Designing a nanobody against the C-terminal domain of an SDO1/SBDS protein

The site posed a problem of mixed chemistry: a largely helical surface on which glutamates and an aspartate surrounded a small hydrophobic patch. A binder had to cover the patch without stranding the nearby carboxylates. The target was an SDO1/SBDS ribosome maturation protein from Agaricomycetes, possibly just one domain of it. All structures and binding outcomes were computed, and none was measured.

Target sequence: MRVRVTMPVNDGKRLREQIVEGAEKVEGDEMGQEEWEVVMLIDPGQFRVMNELLQKECKGKGRIETMSFAATASS

Starting nanobody: DVQLQASGGGSVQAGGSLRLSCVASQNIDDFYFMGWYRQVPGSQRERVALISPLSPIYAGSVEGRFTISRDNAKNSIYLQMNNLKPEDSAVYYCRAIGSDSYWGQGTQVTVSS

Predicted structure:
């Protein structure tokens, strides 16, 4: 499944390794001024693990969203 | 403070099998992922297998031959390596990924033809 993960840039610097290591493929990785955004392919079983990581390590400031081809094309 | 103890390496002939074990100093449910990596001299460590509570991920070169598993009661993960090939020869490292990343000491696997 394709997902987008976003979080504050300082949290992204700290957590990037843990997040991308669980991915099958990283398709995009942008460390912006305020937010880090990564687009990656994960096994569907990893979604709950990623969500747990964001809740525990990012204090609810991180987001994980599933992506579809149509949603990506609209943005 | 997390400690990982890897064992089970050794020498085998091609086509043989080995089982690696990694014991953590704490409950392995505390980690998001655990897995096995390998390194030959002159190369970077490569991911061989990674496991979460729900599912494993394998490198393409080992898929169908290697199986990663968990035993929460023993705070351990295992790598069952079947149909070993000379190109599987490497130092194998256990890794745990939680708030930080932790590595075990390597265990040598040598496969002779």
């Amino acid at each position: 499944m394709r997902v987008r993960v976003t979080m504050p840039v300082n949290d992204g610097k700290r957590l990037r390794e843990q997040i991308v290591e669980g991915a099958e493929k990283v398709e995009g990785d942008e460390m912006g001024q305020e937010e880090w955004e990564v687009v990656m392919l994960i096994d569907p079983g990893q979604f709950r693990v990623m969500n747990e990581l964001l809740q525990k390590e990012c204090k609810g400031k991180g987001r994980i969203e599933t992506m579809s081809f149509a949603a990506t094309a609209s943005s | 403070d997390v400690q990982l103890q890897a064992s089970g390496g050794g020498s085998v002939q091609a086509g043989g099998s080995l089982r690696l074990s990694c014991v953590a100093s704490q409950n392995i449910d505390d980690f998001y992922f655990m897995g096995w990596y390998r390194q030959v001299p002159g190369s970077q460590r490569e991911r061989v297998a990674l496991i979460s509570p729900l599912s494993p991920i394998y490198a393409g070169s080992v898929e169908g031959r290697f199986t990663i598993s968990r035993d929460n009661a023993k705070n351990s993960i295992y790598l069952q390596m079947n149909n070993l090939k000379p190109e599987d020869s490497a130092v194998y490292y256990c890794r745990a990924i939680g708030s930080d990343s932790y590595w075990g000491q390597g265990t040598q696997v040598t496969v002779s033809s």

Numbering runs sequentially along each chain and follows no antibody scheme. Every replacement was in the binder, where positions 30–33 lay in CDR1, 50–57 in CDR2 and 95–101 in CDR3. Each step was compared with the best design so far, called the reference.

Step 1. In p.Phe33Met/p.Arg95His/p.Ile97Asn/p.Asp100Tyr, Phe33 had covered target Gly22, Gln46, Val49 and Met50, and Arg95 had formed salt bridges with Glu17 and Glu21. Ile97 had rested against target Gln18 and Glu21, while Asp100 grazed Gln18. The variant was predicted to grip far more loosely than the reference. No reliable pose emerged; losing aromatic, charged and aliphatic contacts together was probably too much.

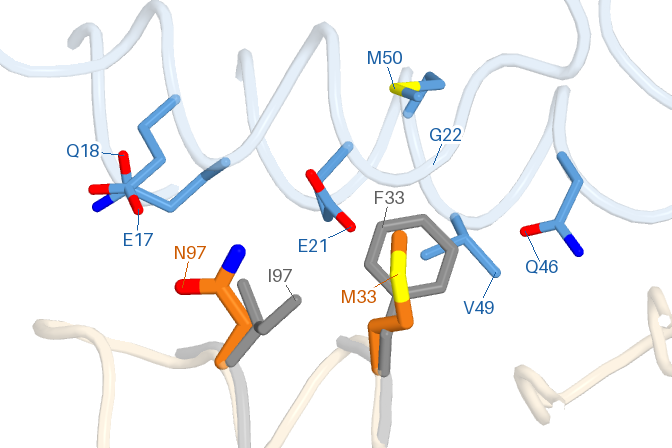
Binder p.Phe33Met/p.Ile97Asn laid onto the earlier pose near target Glu21, Val49 and Met50, with old side chains gray, new ones orange and target residues blue. Throughout, dashed lines are the polar contacts of just the one model drawn; the text goes by what most predictions agree on, which may be fewer bonds.

Step 2. The replacement p.Ile97Val shortened the side chain lying against target Gln18 and Glu21. It was a predicted loss for binding. The complex could not be placed confidently, perhaps because the missing carbon mattered among these particular neighbours.

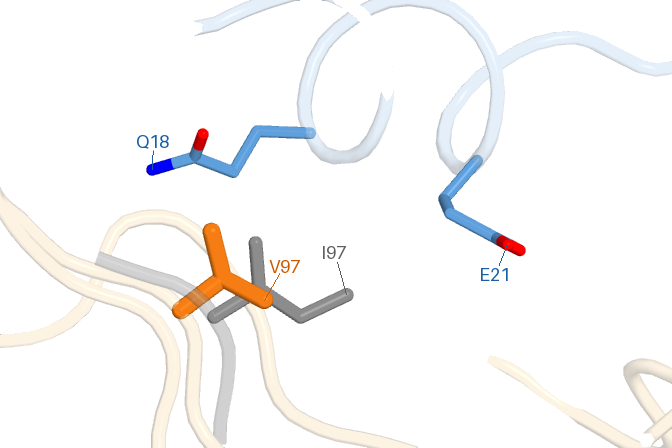
Binder p.Ile97Val beside target Gln18 and Glu21.

Step 3. The binder received p.Asp30Ser/p.Leu54Asp/p.Pro56Thr/p.Gly98Ser. Leu54 had leaned on target Gly45 and Arg48, Gly98 had brushed Gln18, and the other two had no lasting contact. The computed outcome was a steep decline. Without a dependable pose, the cause could not be assigned.

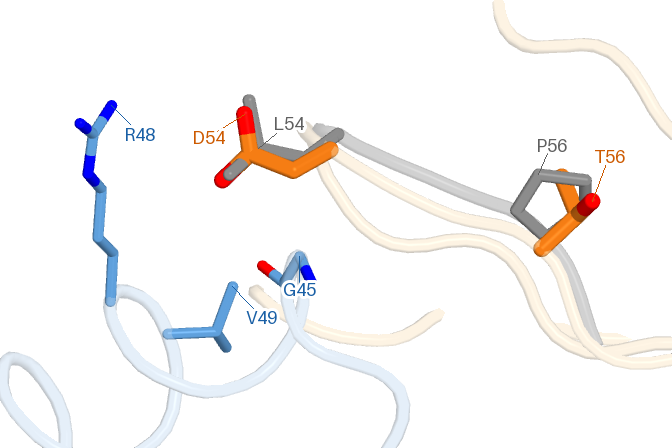
Binder p.Leu54Asp/p.Pro56Thr laid onto the earlier pose near target Gly45, Arg48 and Val49.

Step 4. Before p.Leu50Asn/p.Ser55Thr, Leu50 had skimmed target Glu21 and Gly22, and Ser55 had hydrogen-bonded to Asp43. Predicted binding strength persisted, and the reference stayed. Asn50 hydrogen-bonded to the side chain and backbone of target Glu21, but Thr55 merely rested against Asp43. Gains and losses may have cancelled.

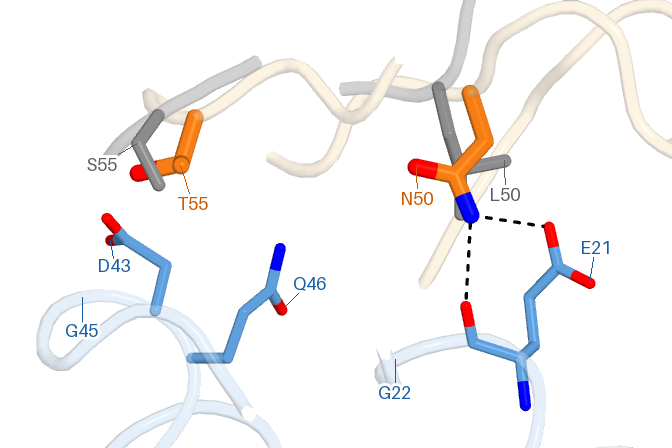
Binder p.Leu50Asn/p.Ser55Thr near target Glu21, Gly22 and Asp43.

Step 5. In p.Pro53Ile/p.Leu54Asp/p.Pro56Thr/p.Ile57Arg, Pro53 had grazed target Val49, Leu54 had met Gly45 and Arg48, Pro56 had no steady partner, and Ile57 had touched Gln46. Modelled affinity showed no real departure from the reference, which was retained. Arg57 reached target Glu24 and hydrogen-bonded to the Gly22 backbone, and framework Arg47 gained a salt bridge with target Glu21. These perhaps offset the lost contacts at binder positions 54 and 55.

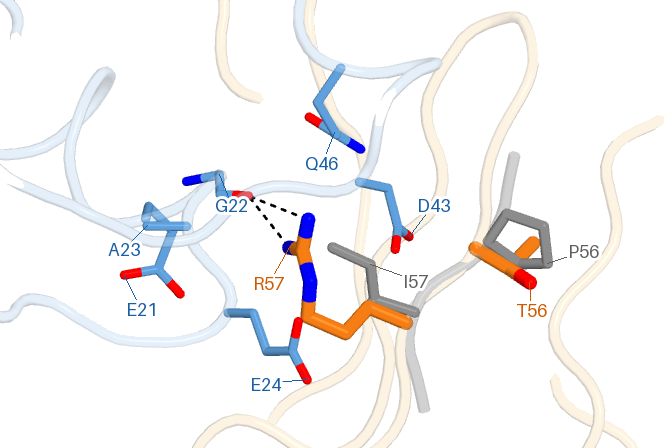
Binder p.Pro56Thr/p.Ile57Arg near target Gly22, Glu24, Asp43 and Gln46.

Step 6. The pair p.Leu50Gly/p.Ser52Phe replaced a light contact with target Glu21 and Gly22 and a hydrogen bond to Gln46. The binder was expected to hold on far more weakly. No convincing pose was found; a phenyl ring may have crowded the serine's space, although the glycine could also have contributed.

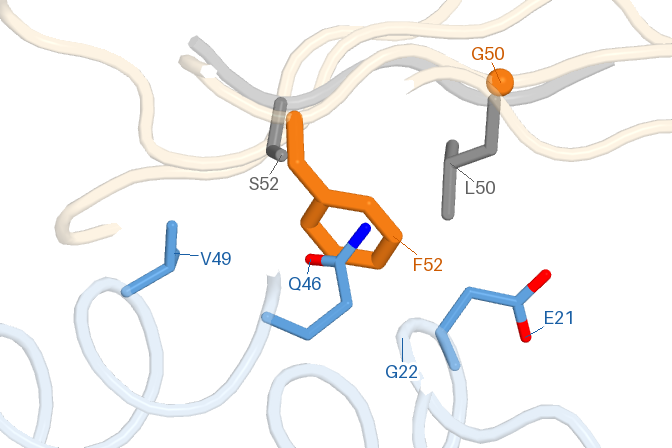
Binder p.Leu50Gly/p.Ser52Phe laid onto the earlier pose near target Glu21, Gln46 and Val49.

Step 7. The replacement p.Pro53Arg removed a proline that only brushed target Val49. It was a predicted gain for binding and became the reference. Arg53 formed a salt bridge with target Glu52, while binder Ser52 and Leu54 settled against Val49. The long cationic side chain probably helped by reaching a carboxylate that proline could not pair with.

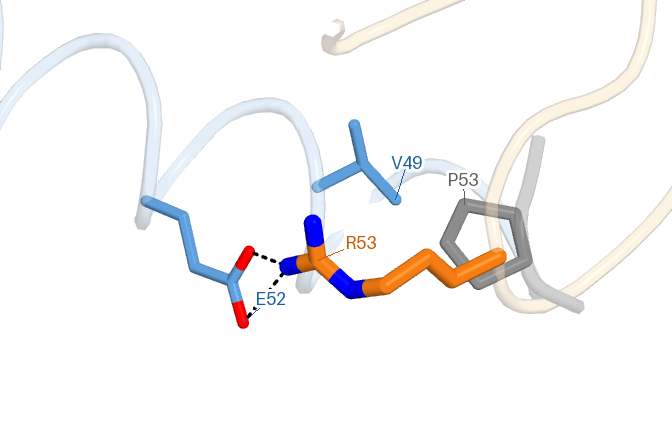
Binder p.Pro53Arg beside target Val49 and Glu52.

Step 8. Next came p.Leu54Gly/p.Arg95Lys/p.Ile97Val/p.Ser101Ile. Leu54 had lain against target Arg48 and Val49, Arg95 had bridged Glu17 and Glu21, Ile97 had touched Gln18, and Ser101 had no stable contact. The computed outcome was an improvement, and all four were carried forward. Lys95 kept both salt bridges, Val97 met target Gln18 and Glu21, and Ile101 covered Glu17 and Gln18. Added CDR3 packing may have outweighed the reduced contact at Gly54 and hydrogen bonds lost by Ser55. Valine had been unfavorable alone in step 2, so its effect apparently depended on context.

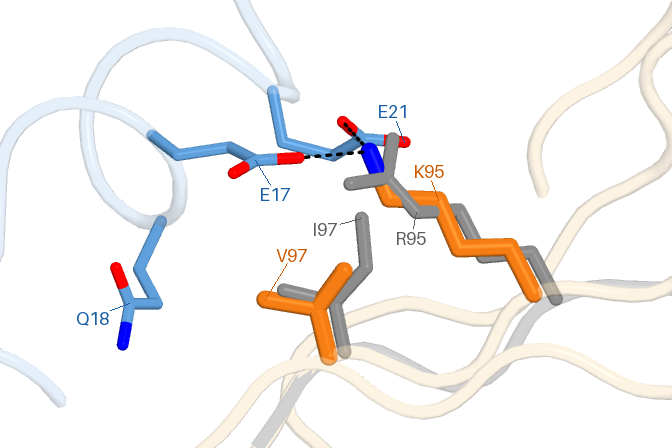
Binder p.Arg95Lys/p.Ile97Val beside target Glu17, Gln18 and Glu21.

Step 9. Before p.Tyr32Arg, the tyrosine had lain along target Glu52, Leu53, Lys56 and Glu57, hydrogen-bonding to the last. Predicted binding strength shrank sharply. No trustworthy pose remained, suggesting that positive charge could not substitute for the ring and hydroxyl, even beside two glutamates.

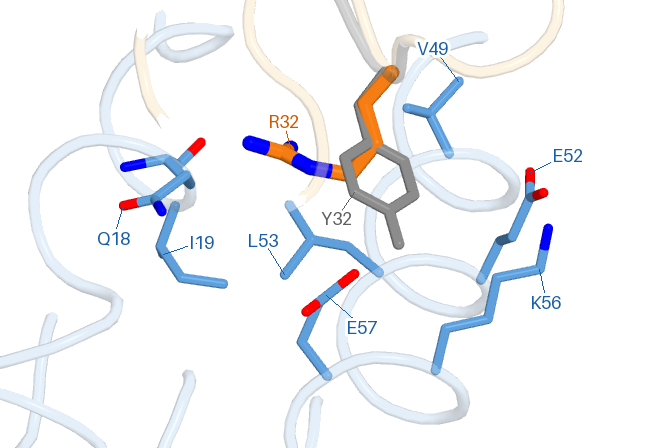
Binder p.Tyr32Arg laid onto the earlier pose near target Glu52, Leu53, Lys56 and Glu57.

Step 10. In p.Pro56Thr/p.Asp100Asn, Pro56 had lacked a steady partner and Asp100 had skimmed target Gln18. Modelled affinity improved, making this the reference. Neither new residue added contacts, so the interface did not readily explain the gain. Removing a negative charge near an acidic surface may have helped, as may freeing the CDR2 backbone.

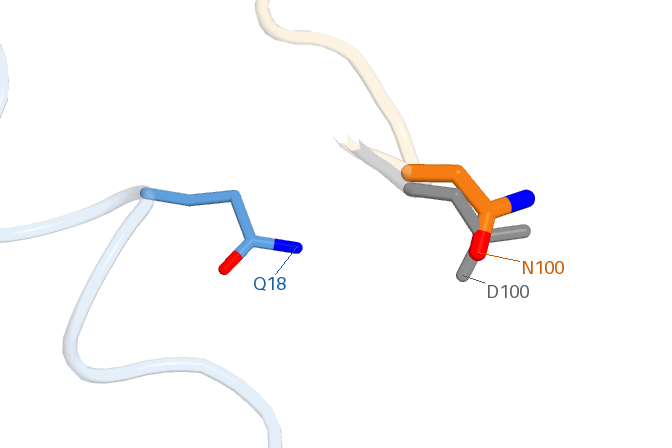
Binder p.Asp100Asn beside target Gln18.

Step 11. Before p.Tyr32Gln/p.Ser55Val, Tyr32 had spanned target Val49, Glu52, Leu53 and Glu57, while Ser55 touched Asp43 and hydrogen-bonded to Gln46. The variant was predicted to grip much more loosely. Its pose was uncertain; losing the ring fitted step 9, but valine also removed a hydrogen-bonding group.

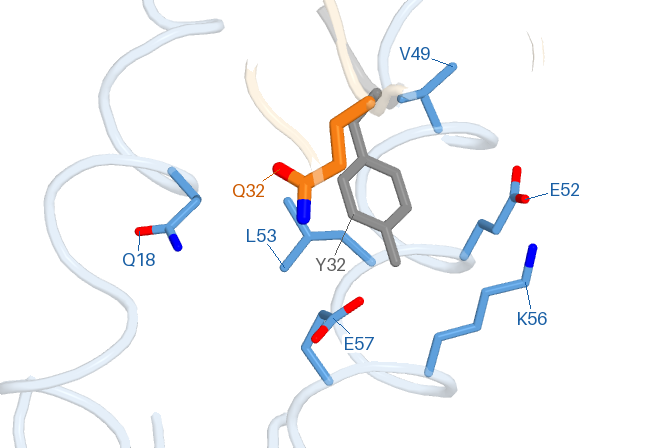
Binder p.Tyr32Gln laid onto the earlier pose near target Val49, Glu52, Leu53 and Glu57.

Step 12. The set p.Arg53Pro/p.Gly54Ala/p.Asn100Asp/p.Ile101Ser restored three starting residues. Arg53 had paired with target Glu52 and Ile101 had covered Glu17 and Gln18, whereas Gly54 and Asn100 made only glancing contacts. It was a large predicted loss. Ala54 met target Gly45, but the salt bridge vanished, Ser101 only grazed Gln18, and binder Tyr32 and Phe33 left Val49. These losses probably acted together.

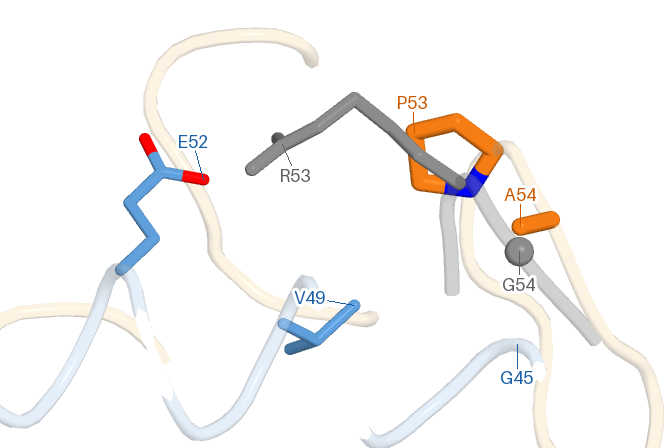
Binder p.Arg53Pro/p.Gly54Ala near target Gly45, Val49 and Glu52.

Step 13. The binder received p.Tyr32Phe/p.Arg53Leu, at residues that had hydrogen-bonded to target Glu57 and paired with Glu52, respectively. The computed outcome was a severe decline. Phe32 still lay along the target helix but offered no hydrogen bond, and Leu53 found no steady partner. Hydrophobic bulk apparently could not replace this pair of polar interactions.

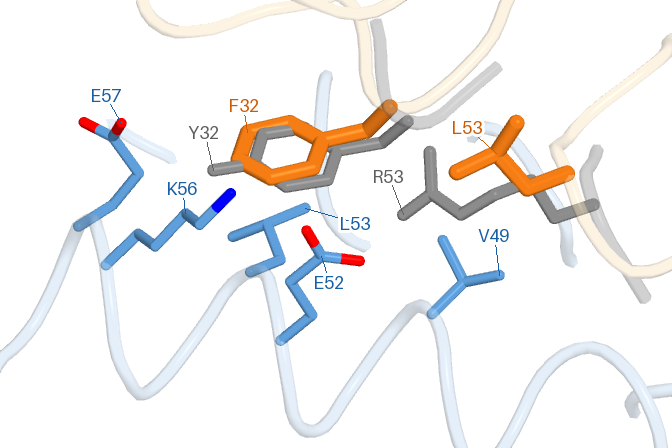
Binder p.Tyr32Phe/p.Arg53Leu near target Glu52, Leu53 and Glu57.

Step 14. In p.Tyr32Asn/p.Phe33Leu/p.Ser55Gly/p.Lys95Tyr, the two rings had covered target Val49 and its surroundings, Ser55 had bonded to Gln46, and Lys95 had bridged Glu17 and Glu21. Expected binding strength fell greatly. No reliable pose resulted, plausibly because several anchors disappeared at once.

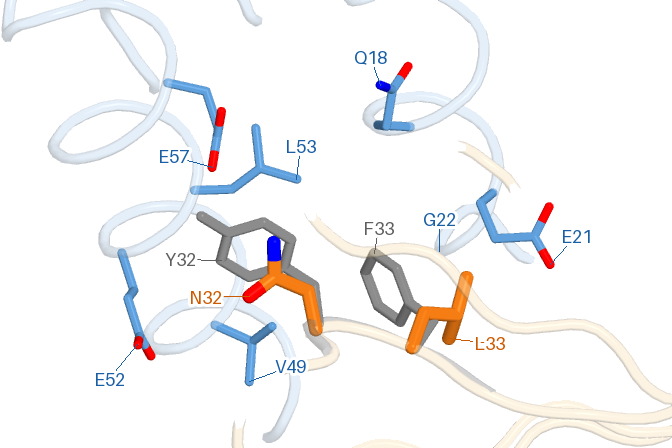
Binder p.Tyr32Asn/p.Phe33Leu laid onto the earlier pose near target Glu21, Val49, Leu53 and Glu57.

Step 15. Before p.Ser52Ala/p.Gly98Thr, Ser52 had lightly touched target Gln46 and Val49, and Gly98 had brushed Gln18. Modelled affinity rose, and both entered the reference. The new residues made only faint contacts, but binder Phe33 regained target Gln46 and Ser55 bonded to Asp43, while Ser99 lost its bond to Glu57. The benefit may have come indirectly, through loop positioning.

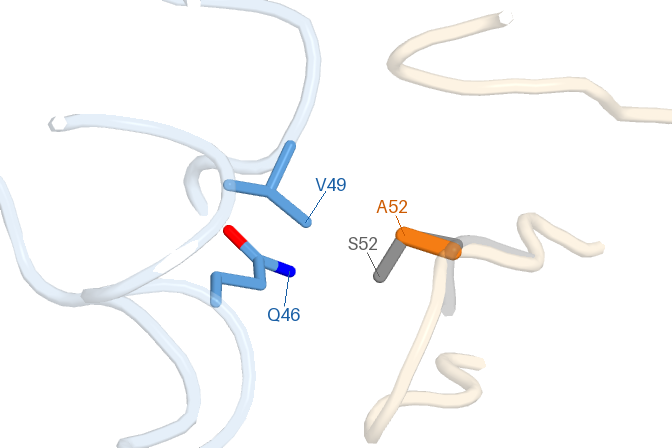
Binder p.Ser52Ala beside target Gln46 and Val49.

Step 16. The replacement p.Arg53Gly removed the side chain paired with target Glu52. The binder was predicted to grip more loosely. Gly53 only grazed target Val49, and binder Ser55 lost its bond to Gln46. Like step 7, this single replacement suggested that the salt bridge mattered.

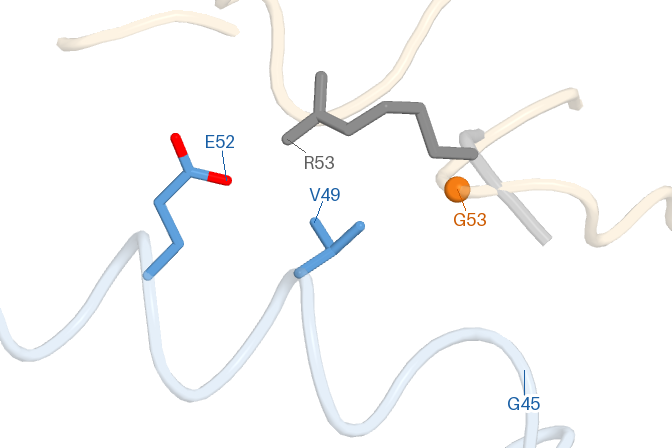
Binder p.Arg53Gly near target Gly45, Val49 and Glu52.

Step 17. In p.Tyr32Phe/p.Leu50Met/p.Ile57Val/p.Ser99Phe, Tyr32 had bonded to target Glu57, Leu50 had touched Glu21, Ile57 had met Glu24, and the Ser99 backbone had bonded to Gln18. The set was a heavy predicted loss. No confident placement emerged; the missing tyrosine hydroxyl and added bulk at position 99 were both plausible causes.

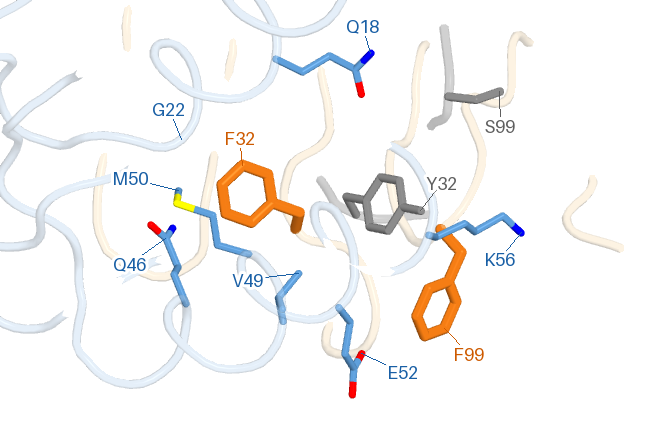
Binder p.Tyr32Phe/p.Ser99Phe laid onto the earlier pose near target Gln18, Val49, Glu52 and Lys56.

The best design was that of step 15, carrying p.Ser52Ala/p.Pro53Arg/p.Leu54Gly/p.Pro56Thr/p.Arg95Lys/p.Ile97Val/p.Gly98Thr/p.Asp100Asn/p.Ser101Ile. It had a confidently modelled interface and was predicted to bind far better than the start.

Final nanobody: DVQLQASGGGSVQAGGSLRLSCVASQNIDDFYFMGWYRQVPGSQRERVALIARGSTIYAGSVEGRFTISRDNAKNSIYLQMNNLKPEDSAVYYCKAVTSNIYWGQGTQVTVSS

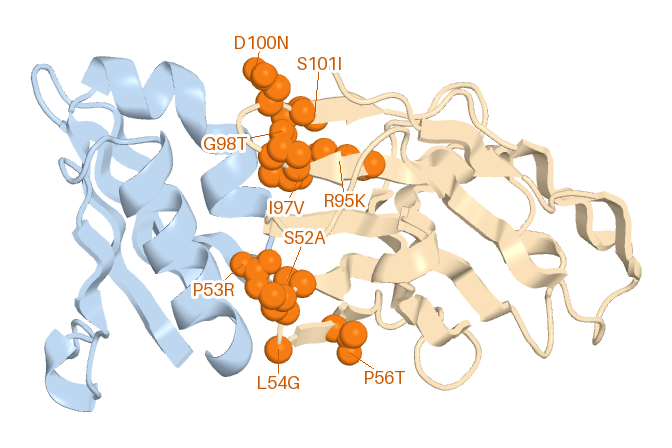
The final complex, with the target pale blue, the binder pale orange and side chains that differ from the start as orange spheres.

The predictions favored an aromatic centre flanked by partners for the target's carboxylates. Binder Tyr32 covered target Val49 and Leu53 while bonding to Glu57, and Phe33 covered Val49 and Met50. Positive side chains suited binder position 53, opposite target Glu52, and position 95, opposite Glu17 and Glu21. Aliphatic residues at 50, 57, 97 and 101 supplied packing. Hydrogen bonds came from binder Ser55 to target Asp43 and Gln46, from the Ser99 backbone to Gln18, and from framework Tyr37 and Arg47 around Glu21.

The predictions argued most clearly against replacing Tyr32 or Arg53, each of which fared worse when changed alone. Bulky rings at 52 or 99, and giving up Phe33 or the charge at 95, also looked unfavorable, although these were tested only alongside other replacements.